# Designing a minibinder for D,D-heptose 1,7-bisphosphate phosphatase

The target is D,D-heptose 1,7-bisphosphate phosphatase from Actinomycetes.

Target sequence: MGSSATSKFRAVLFDRDGTLVVDVPYNGDPERVAPMPGAKEVLDALRADGIATGVISNQSGIARGLITAADVAGVNARVEELLGPFDVWEVCPHSEQDRCSCRKPAPGMVHSACRKLGIRESEAALIGDIGADVRAAEAAGATGILVPTPVTRAEEVAEAGLVARNLAEAVSLLVGQP

Starting binder: QKLSKKERRKKRKKERLKEYRNYAPPYLKKFLKFLKEKKGIDYDDLEDYYRKPDTPEDRKEFREAYAEFMIESMRKQ

Predicted starting complex, target first:
């Protein structure tokens, strides 16, 4: 009974590429999966605190015919081998041309994750490395936090409401909230 | 107001660069050095870096270079 009933966040969702693992464009090879620094540690800490974890990932390589859904499943299995299990996975296989409701910055995958977890969107955060991640979170009513990489655009950093230098700092912003 | 339209644009760009420097990702200087030494891509400062072409293809090349840099950096641990 030591956990605080005042904890705002019950789940932390993550983009996969550029956030949890190095962004290898259109990666279909599990051997090329490499965790980002600090990813395992923050996930282990969240799990120890009873906070759900999930992945929210755009995989347009499927729609473009560059990789298959089976390739993506294999890569995602490798991510779980390296980083531990996630409570929810949301993968959008569409291109921008498909005009779906799930591809970030649309909020559909965040809504779906929250529904599967049985939480309100206001109880979830999405951490990612580009503006689409932050916008998807905010459009759903969740908290978005940007953790930029060298390939993140300066405009994306300037436009994000919450920015952190690394995953540990991003998670500390969530834990410190009443 | 005291500033022309051109001066306001320059000020906003300078403010964006300042904010980015406050939240610059780890390894940025090492990555820029890697680009210069290993890929022949020379950015003298962050302003040059921000002016790089922003097409999907150009971003793909930078993403691939960054992936290569990160993977190599982690092997040295």
């Amino acid at each position: 009974m030591g956990s605080s009933a005042t904890s705002k966040f019950r789940a932390v969702l993550f983009d996969r590429d550029g956030t949890l693992v190095v962004d290898v464009p259109y990666n279909g090879d599990p051997e090329r999966v490499a965790p980002m620094p600090g990813a395992k540690e923050v996930l282990d800490a969240l799990r120890a605190d009873g906070i759900a974890t999930g992945v929210i990932s755009n995989q347009s390589g499927i729609a473009r015919g560059l990789i298959t859904a089976a390739d993506v499943a294999g890569v995602n299995a490798r991510v779980e081998e390296l980083l531990g299990p996630f409570d929810v996975w949301e993968v959008c296989p569409h291109s921008e041309q498909d005009r779906c409701s799930c591809r970030k910055p649309a909020p559909g995958m965040v809504h779906s994750a929250c529904r599967k977890l049985g939480i309100r969107e206001s109880e979830a955060a999405l951490i990612g490395d580009i503006g689409a991640d932050v916008r998807a979170a905010e459009a759903a009513g969740a908290t978005g936090i940007l953790v930029p990489t060298p390939v993140t655009r300066a405009e994306e950093v300037a436009e994000a409401g919450l920015v952190a230098r690394n995953l540990a700092e991003a998670v500390s912003l969530l834990v410190g909230q009443p | 107001q005291k500033l022309s339209k051109k001066e306001r644009r320059k000020k906003r760009k300078k403010e964006r660069l300042k904010e980015y420097r406050n939240y610059a990702p780890p390894y940025l200087k090492k990555f820029l050095k890697f680009l210069k030494e290993k890929k022949g891509i020379d950015y003298d400062d962050l302003e040059d870096y921000y002016r790089k072409p922003d097409t999907p293809e150009d971003r793909k090349e930078f993403r691939e270079a960054y992936a290569e840099f990160m993977i190599e950096s982690m092997r040295k641990q």

All structures and binding outcomes here are computed, not measured.

## Candidate 1

What does Tyr50Met/Arg63Tyr/Met70Gln do to the starting binder?

Prediction: A loss, with no reliable placement on the target. Originally, Arg63 forms a salt bridge with target Asp23, while Tyr50 and Met70 touch target Ala154 and Val22. Tyrosine cannot supply arginine's charge, which may contribute.

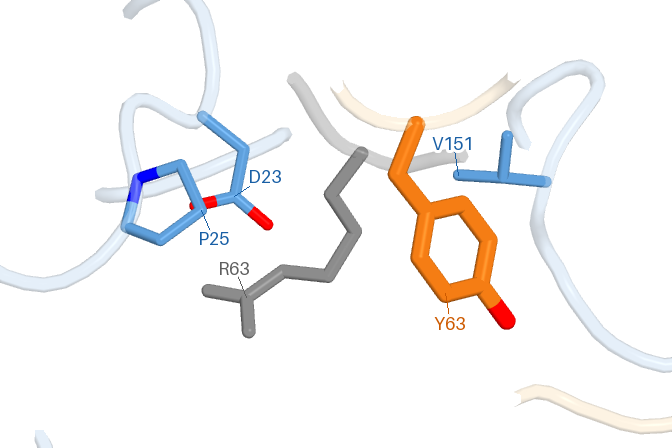
Arg63Tyr, with the old side chain gray, the new one orange, and target Asp23, Pro25 and Val151 blue. The close-ups each come from a single predicted structure, whose polar contacts are dashed; the text goes by what most predictions agree on, which may be fewer bonds.

## Candidate 2

How does Pro25Gln/Asp54Ser/Ala67Gln fare?

Prediction: A large loss, and the pose is uncertain. The original residues meet target Pro148–Pro150, Arg153 and Val24, respectively. Serine cannot keep Asp54's salt bridge, and polar glutamines may suit the nonpolar contacts poorly.

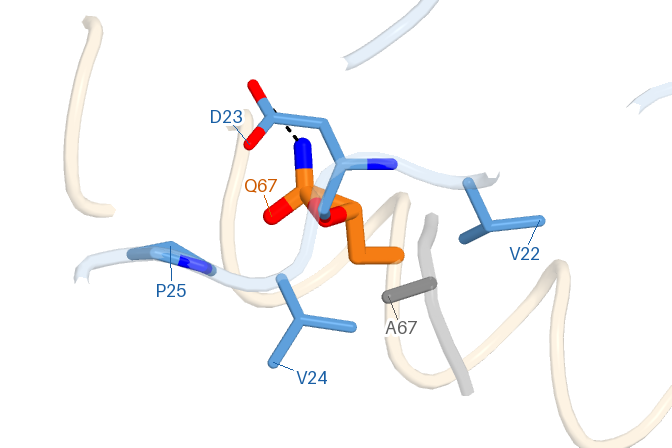
Ala67Gln beside target Val22, Asp23, Val24 and Pro25.

## Candidate 3

What about Arg59Met/Arg63Ala/Glu64Thr?

Prediction: Modelled affinity falls, and no dependable pose emerges. Methionine removes a positive charge near target Arg153, but any relief may be outweighed by losing Arg63's pairing with target Asp23.

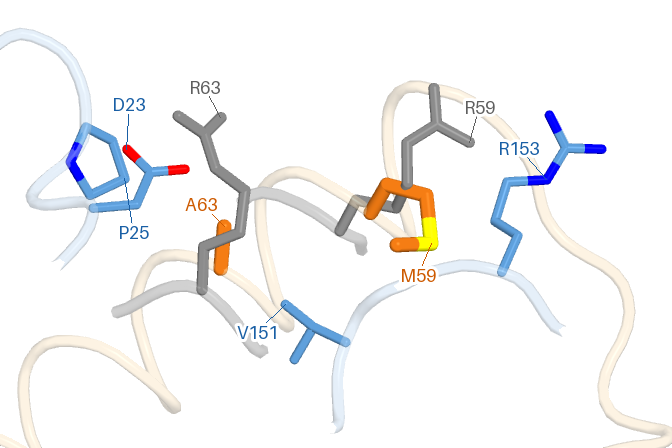
Arg63Ala and Arg59Met with target Asp23, Pro25, Val151 and Arg153.

## Candidate 4

Which way does Pro25Lys/Leu28Phe/Tyr49Ile move predicted affinity?

Prediction: Essentially no change, so the starting design stays. Positions 25 and 49 lose their contacts, including Tyr49's hydrogen bond to the target Pro150 backbone. Phe28 still rests against that proline, and a new salt bridge from binder Lys13 to target Glu159 may compensate.

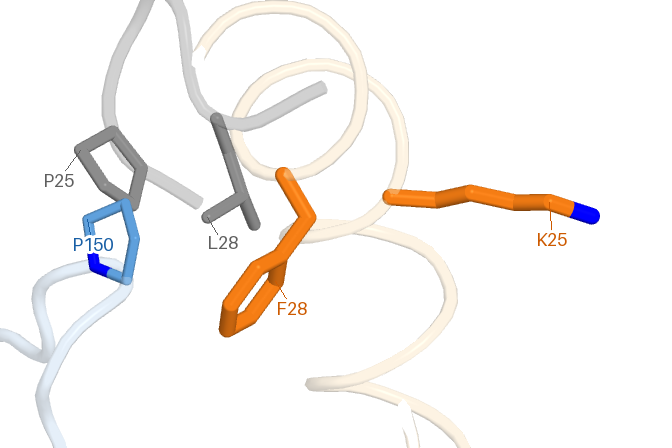
Pro25Lys and Leu28Phe near target Pro150, with the old binder overlaid on the new pose.

## Candidate 5

What follows from Asn22Gln/Tyr23Asn/Phe31Leu?

Prediction: The effect is negative. Position 22 loses its backbone hydrogen bond to target Arg165, and position 23 leaves target Val163. Leu31 retains contact with target Pro150, but binder Pro25 and Leu28 do not, suggesting looser packing.

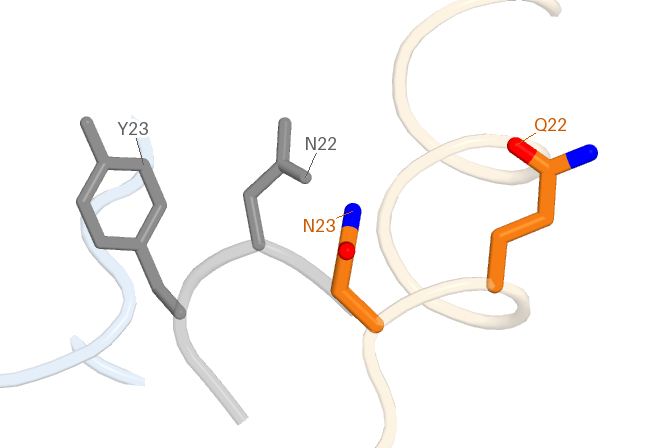
Tyr23Asn and Asn22Gln, with the old binder overlaid on the new pose.

## Candidate 6

Does Arg63Ser/Ile71Val help or hurt?

Prediction: A loss, with the binder's placement unresolved. Ile71 only grazes the target to begin with, so removing Arg63's salt bridge to target Asp23 is the likelier cause.

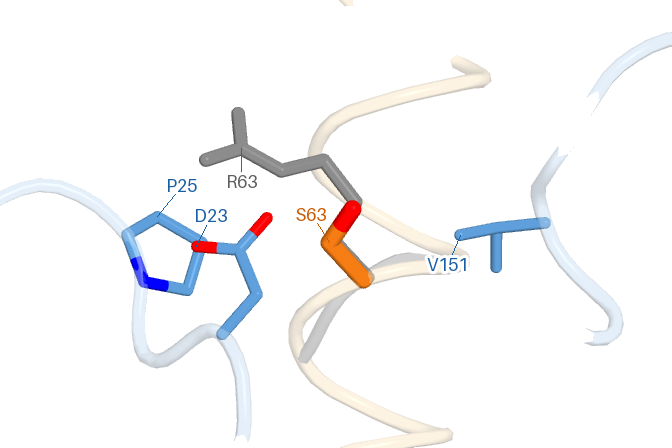
Arg63Ser with target Asp23, Pro25 and Val151.

## Candidate 7

What should we expect from Tyr23Asn/Tyr27Glu/Lys60Leu?

Prediction: A gain, making this the running best. Asn23 touches target Val157 as well as Val163, position 27 shifts from target Pro37 to Pro150, and Leu60 adds contact with target Pro25. Leucine against a proline ring is a plausible hydrophobic benefit, though no substitution is tested alone.

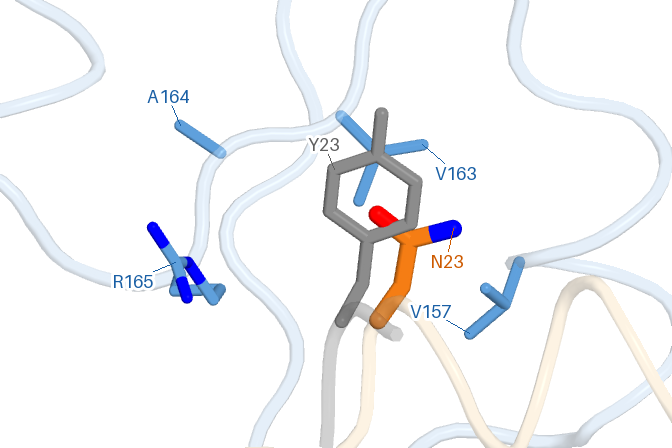
Tyr23Asn among target Val157, Val163, Ala164 and Arg165.

## Candidate 8

How does Arg16Asn/Tyr20Trp/Arg59His compare with the running best?

Prediction: Computed affinity falls. Asn16 gains hydrogen bonds to the target backbone, and Trp20 packs against target Pro148 and Val157. However, binder Asp54 loses its salt bridge to target Arg153, perhaps outweighing the new contacts.

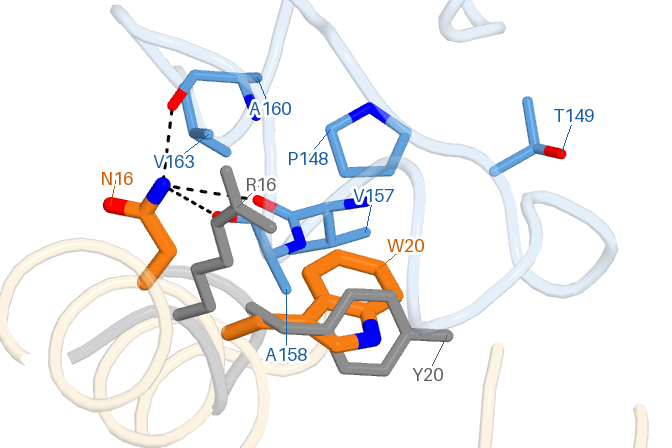
Arg16Asn and Tyr20Trp near target Pro148, Val157 and Ala158, with the old binder overlaid on the new pose.

## Candidate 9

What happens with Asn22Ser/Glu27Lys?

Prediction: A loss. Position 22 makes no lasting contact either way, while Lys27 leaves target Pro150 and merely brushes target Pro37. That lost packing may matter, despite a new salt bridge between binder Arg59 and target Glu156.

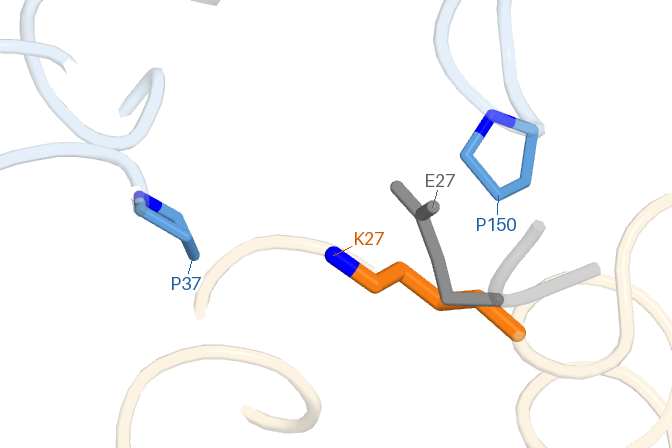
Glu27Lys with target Pro37 and Pro150.

## Candidate 10

Where does Arg16Asn/Tyr20Trp/Phe62Leu lead?

Prediction: Modelled affinity rises, and all three carry forward. Asn16 and Trp20 keep their predecessors' partners, while Leu62 settles against target Val151, which phenylalanine only skims. Candidate 8 shares the first two substitutions, so the difference lies in adding Leu62, retaining Arg59, or both.

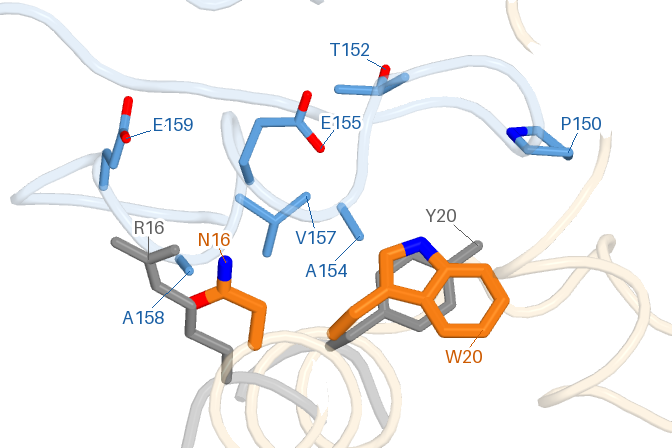
Tyr20Trp and Arg16Asn with target Ala154, Val157 and Ala158.

## Candidate 11

What is the effect of Asn23Tyr/Asp54Trp/Arg63Asn?

Prediction: It is negative. Tyr23 and Trp54 add packing, but the salt bridges to target Arg153 and Asp23 both disappear. Aromatic bulk seems a poor exchange for complementary charge here.

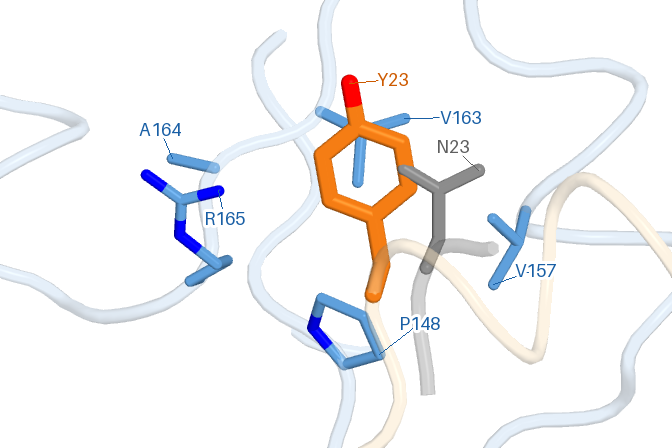
Asn23Tyr beside target Val157, Val163 and Arg165.

## Candidate 12

How does the binder respond to Leu28Phe/Met74Leu?

Prediction: A gain, and this becomes the running best. Phe28 spans target Pro148, Thr149 and Pro150, where leucine reaches only the last. Position 74 remains peripheral, and binder Lys13 pairs with target Glu159. The ring's broader coverage may help; in candidate 4, with different companions, it touches only target Pro150.

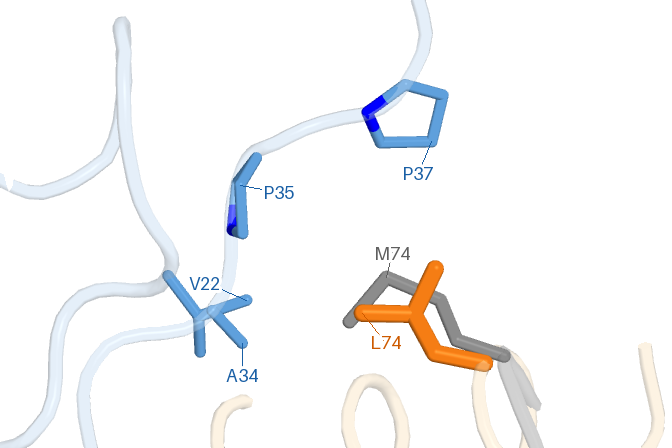
Met74Leu near target Val22, Ala34, Pro35 and Pro37.

## Candidate 13

What comes of Tyr49Ile/Arg59His/Ile71Phe?

Prediction: Expected affinity falls. Phe71 reaches target Val22, Val24 and Ala34, but positions 49 and 59 lose hydrogen bonds to the target backbone at Pro150 and Val151. Isoleucine lacks tyrosine's reach and hydroxyl, a possible cost in this setting.

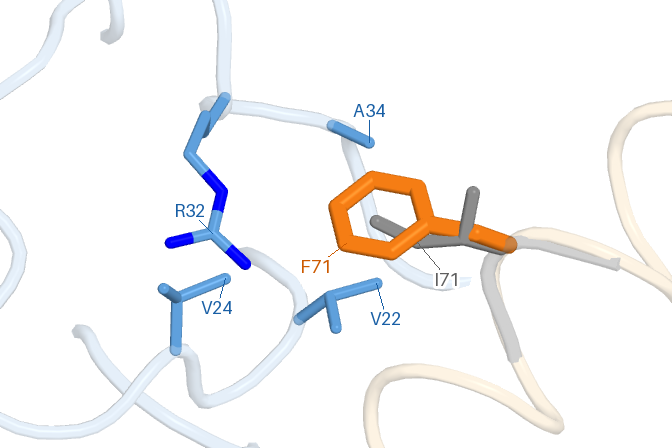
Ile71Phe with target Val22, Val24, Arg32 and Ala34.

## Candidate 14

And what of Pro53Ser/Arg59His/Ile71Phe?

Prediction: The effect is positive, giving a new running best. Phe71 again covers the hydrophobic patch, while Ser53 and His59 make no lasting contact. Binder Arg9 and Lys13 gain salt bridges to target Glu159 and Glu155. The contrast with candidate 13 points to keeping Tyr49, adding Ser53, or both.

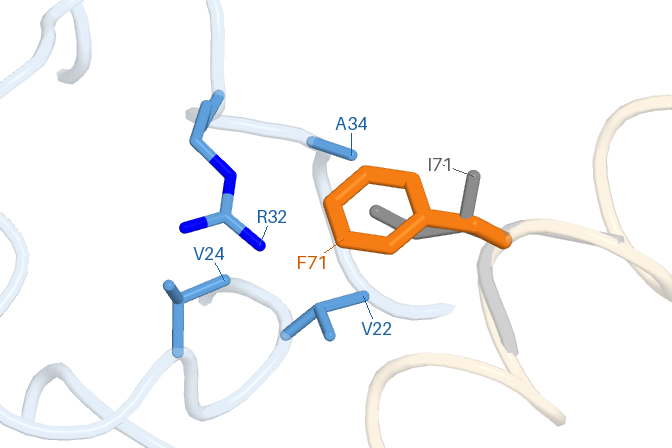
Ile71Phe beside target Val22, Val24, Arg32 and Ala34.

## Candidate 15

What does Ala24Lys/Pro56Asp/Arg75Lys bring?

Prediction: A large loss, although these positions have little or no target contact. Elsewhere, Tyr49's hydrogen bond and Lys13's bridge to target Glu155 vanish as other contacts form. Altered binder loops may shift the fit, but local contacts do not explain the drop.

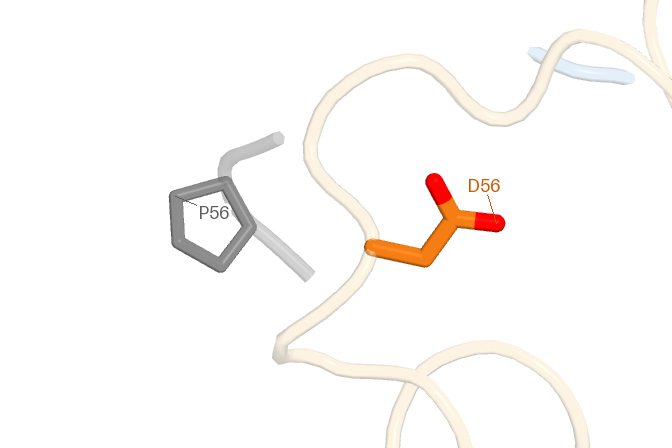
Pro56Asp, with the old binder overlaid on the new pose.

## Candidate 16

How about Leu32Met/Glu68Asp?

Prediction: Modelled affinity falls sharply. Neither original residue holds the target, and Met32 only grazes target Pro150. Tyr49's hydrogen bond and the bridge to target Glu155 again disappear, while binder Tyr50 changes partners, suggesting an indirect effect on helix arrangement.

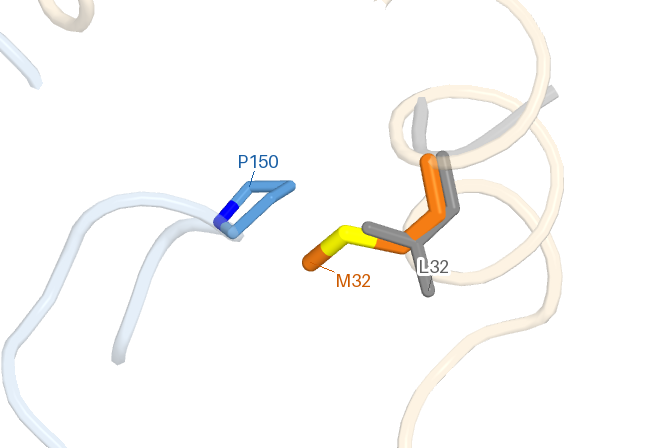
Leu32Met near target Pro150.

## Candidate 17

What results from Lys13Arg/Leu62Ala/Glu64Met?

Prediction: The effect is strongly negative. Contacts at positions 62 and 64 change little, but Arg13 pairs only with target Glu159, whereas lysine also reaches target Glu155. Arg9's bridge and Tyr49's hydrogen bond go too, so preserving charge need not preserve geometry.

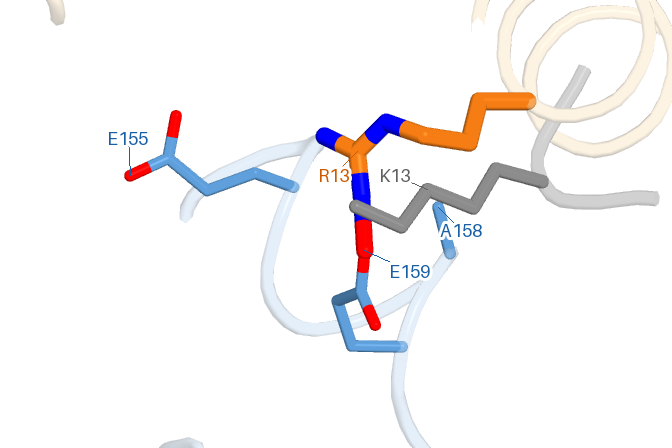
Lys13Arg with target Glu155, Ala158 and Glu159.

## Candidate 18

How does Ala24Lys/Asp54Gln/Ser73Lys perform?

Prediction: A loss. Neither new lysine engages the target, and neutral Gln54 gives up the salt bridge to target Arg153. Bridges from Arg9 to target Glu159 and Lys13 to target Glu155 also break, so weaker charge pairing is a likely contributor.

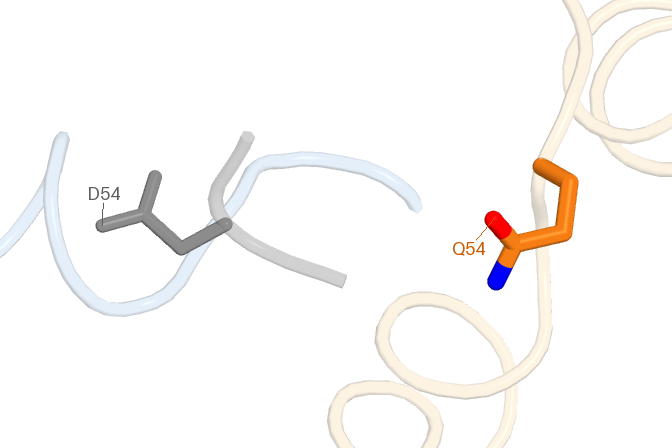
Asp54Gln, with the old binder overlaid on the new pose.

## What does this target want?

Candidate 14 is the overall best, with a large predicted gain over the start and a confidently modelled interface.

Final binder: QKLSKKERRKKRKKENLKEWRNNAPPEFKKFLKFLKEKKGIDYDDLEDYYRKSDTPEDHLELREAYAEFMFESLRKQ

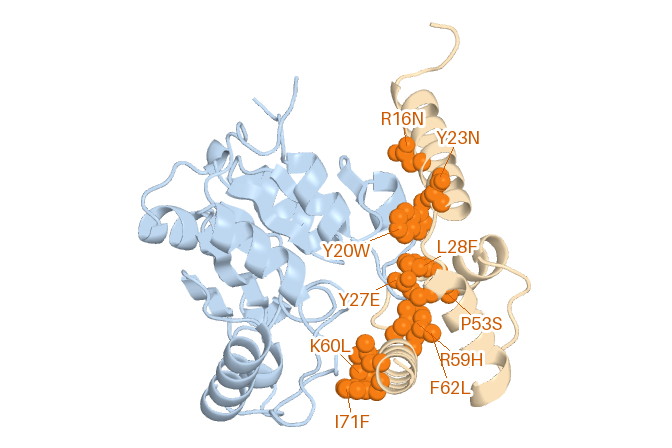
The final complex, with the target pale blue, the binder pale orange and side chains that differ from the start as orange spheres.

The predictions favor aromatic and hydrophobic side chains on the target's nonpolar loops. Binder Phe28, Phe31 and Tyr66 cover target Pro148–Val151, and Trp20 lies against target Pro148, Val157 and Val163. Binder Met70 and Phe71 share the patch around target Val22, while Leu60 meets target Pro25.

They also favor matched charges: binder Arg63 for target Asp23, Asp54 for target Arg153, and Arg9 and Lys13 for the target's Glu155 and Glu159. Binder Asn16 and Tyr49 supply hydrogen bonds to the target backbone.

They argue against removing the charge at binder position 54 or 63, since every candidate that does so shows a predicted loss. They also caution against treating conservative or noncontacting substitutions as harmless. Because the substitutions come in groups, these preferences are firmer for combinations than for any single residue.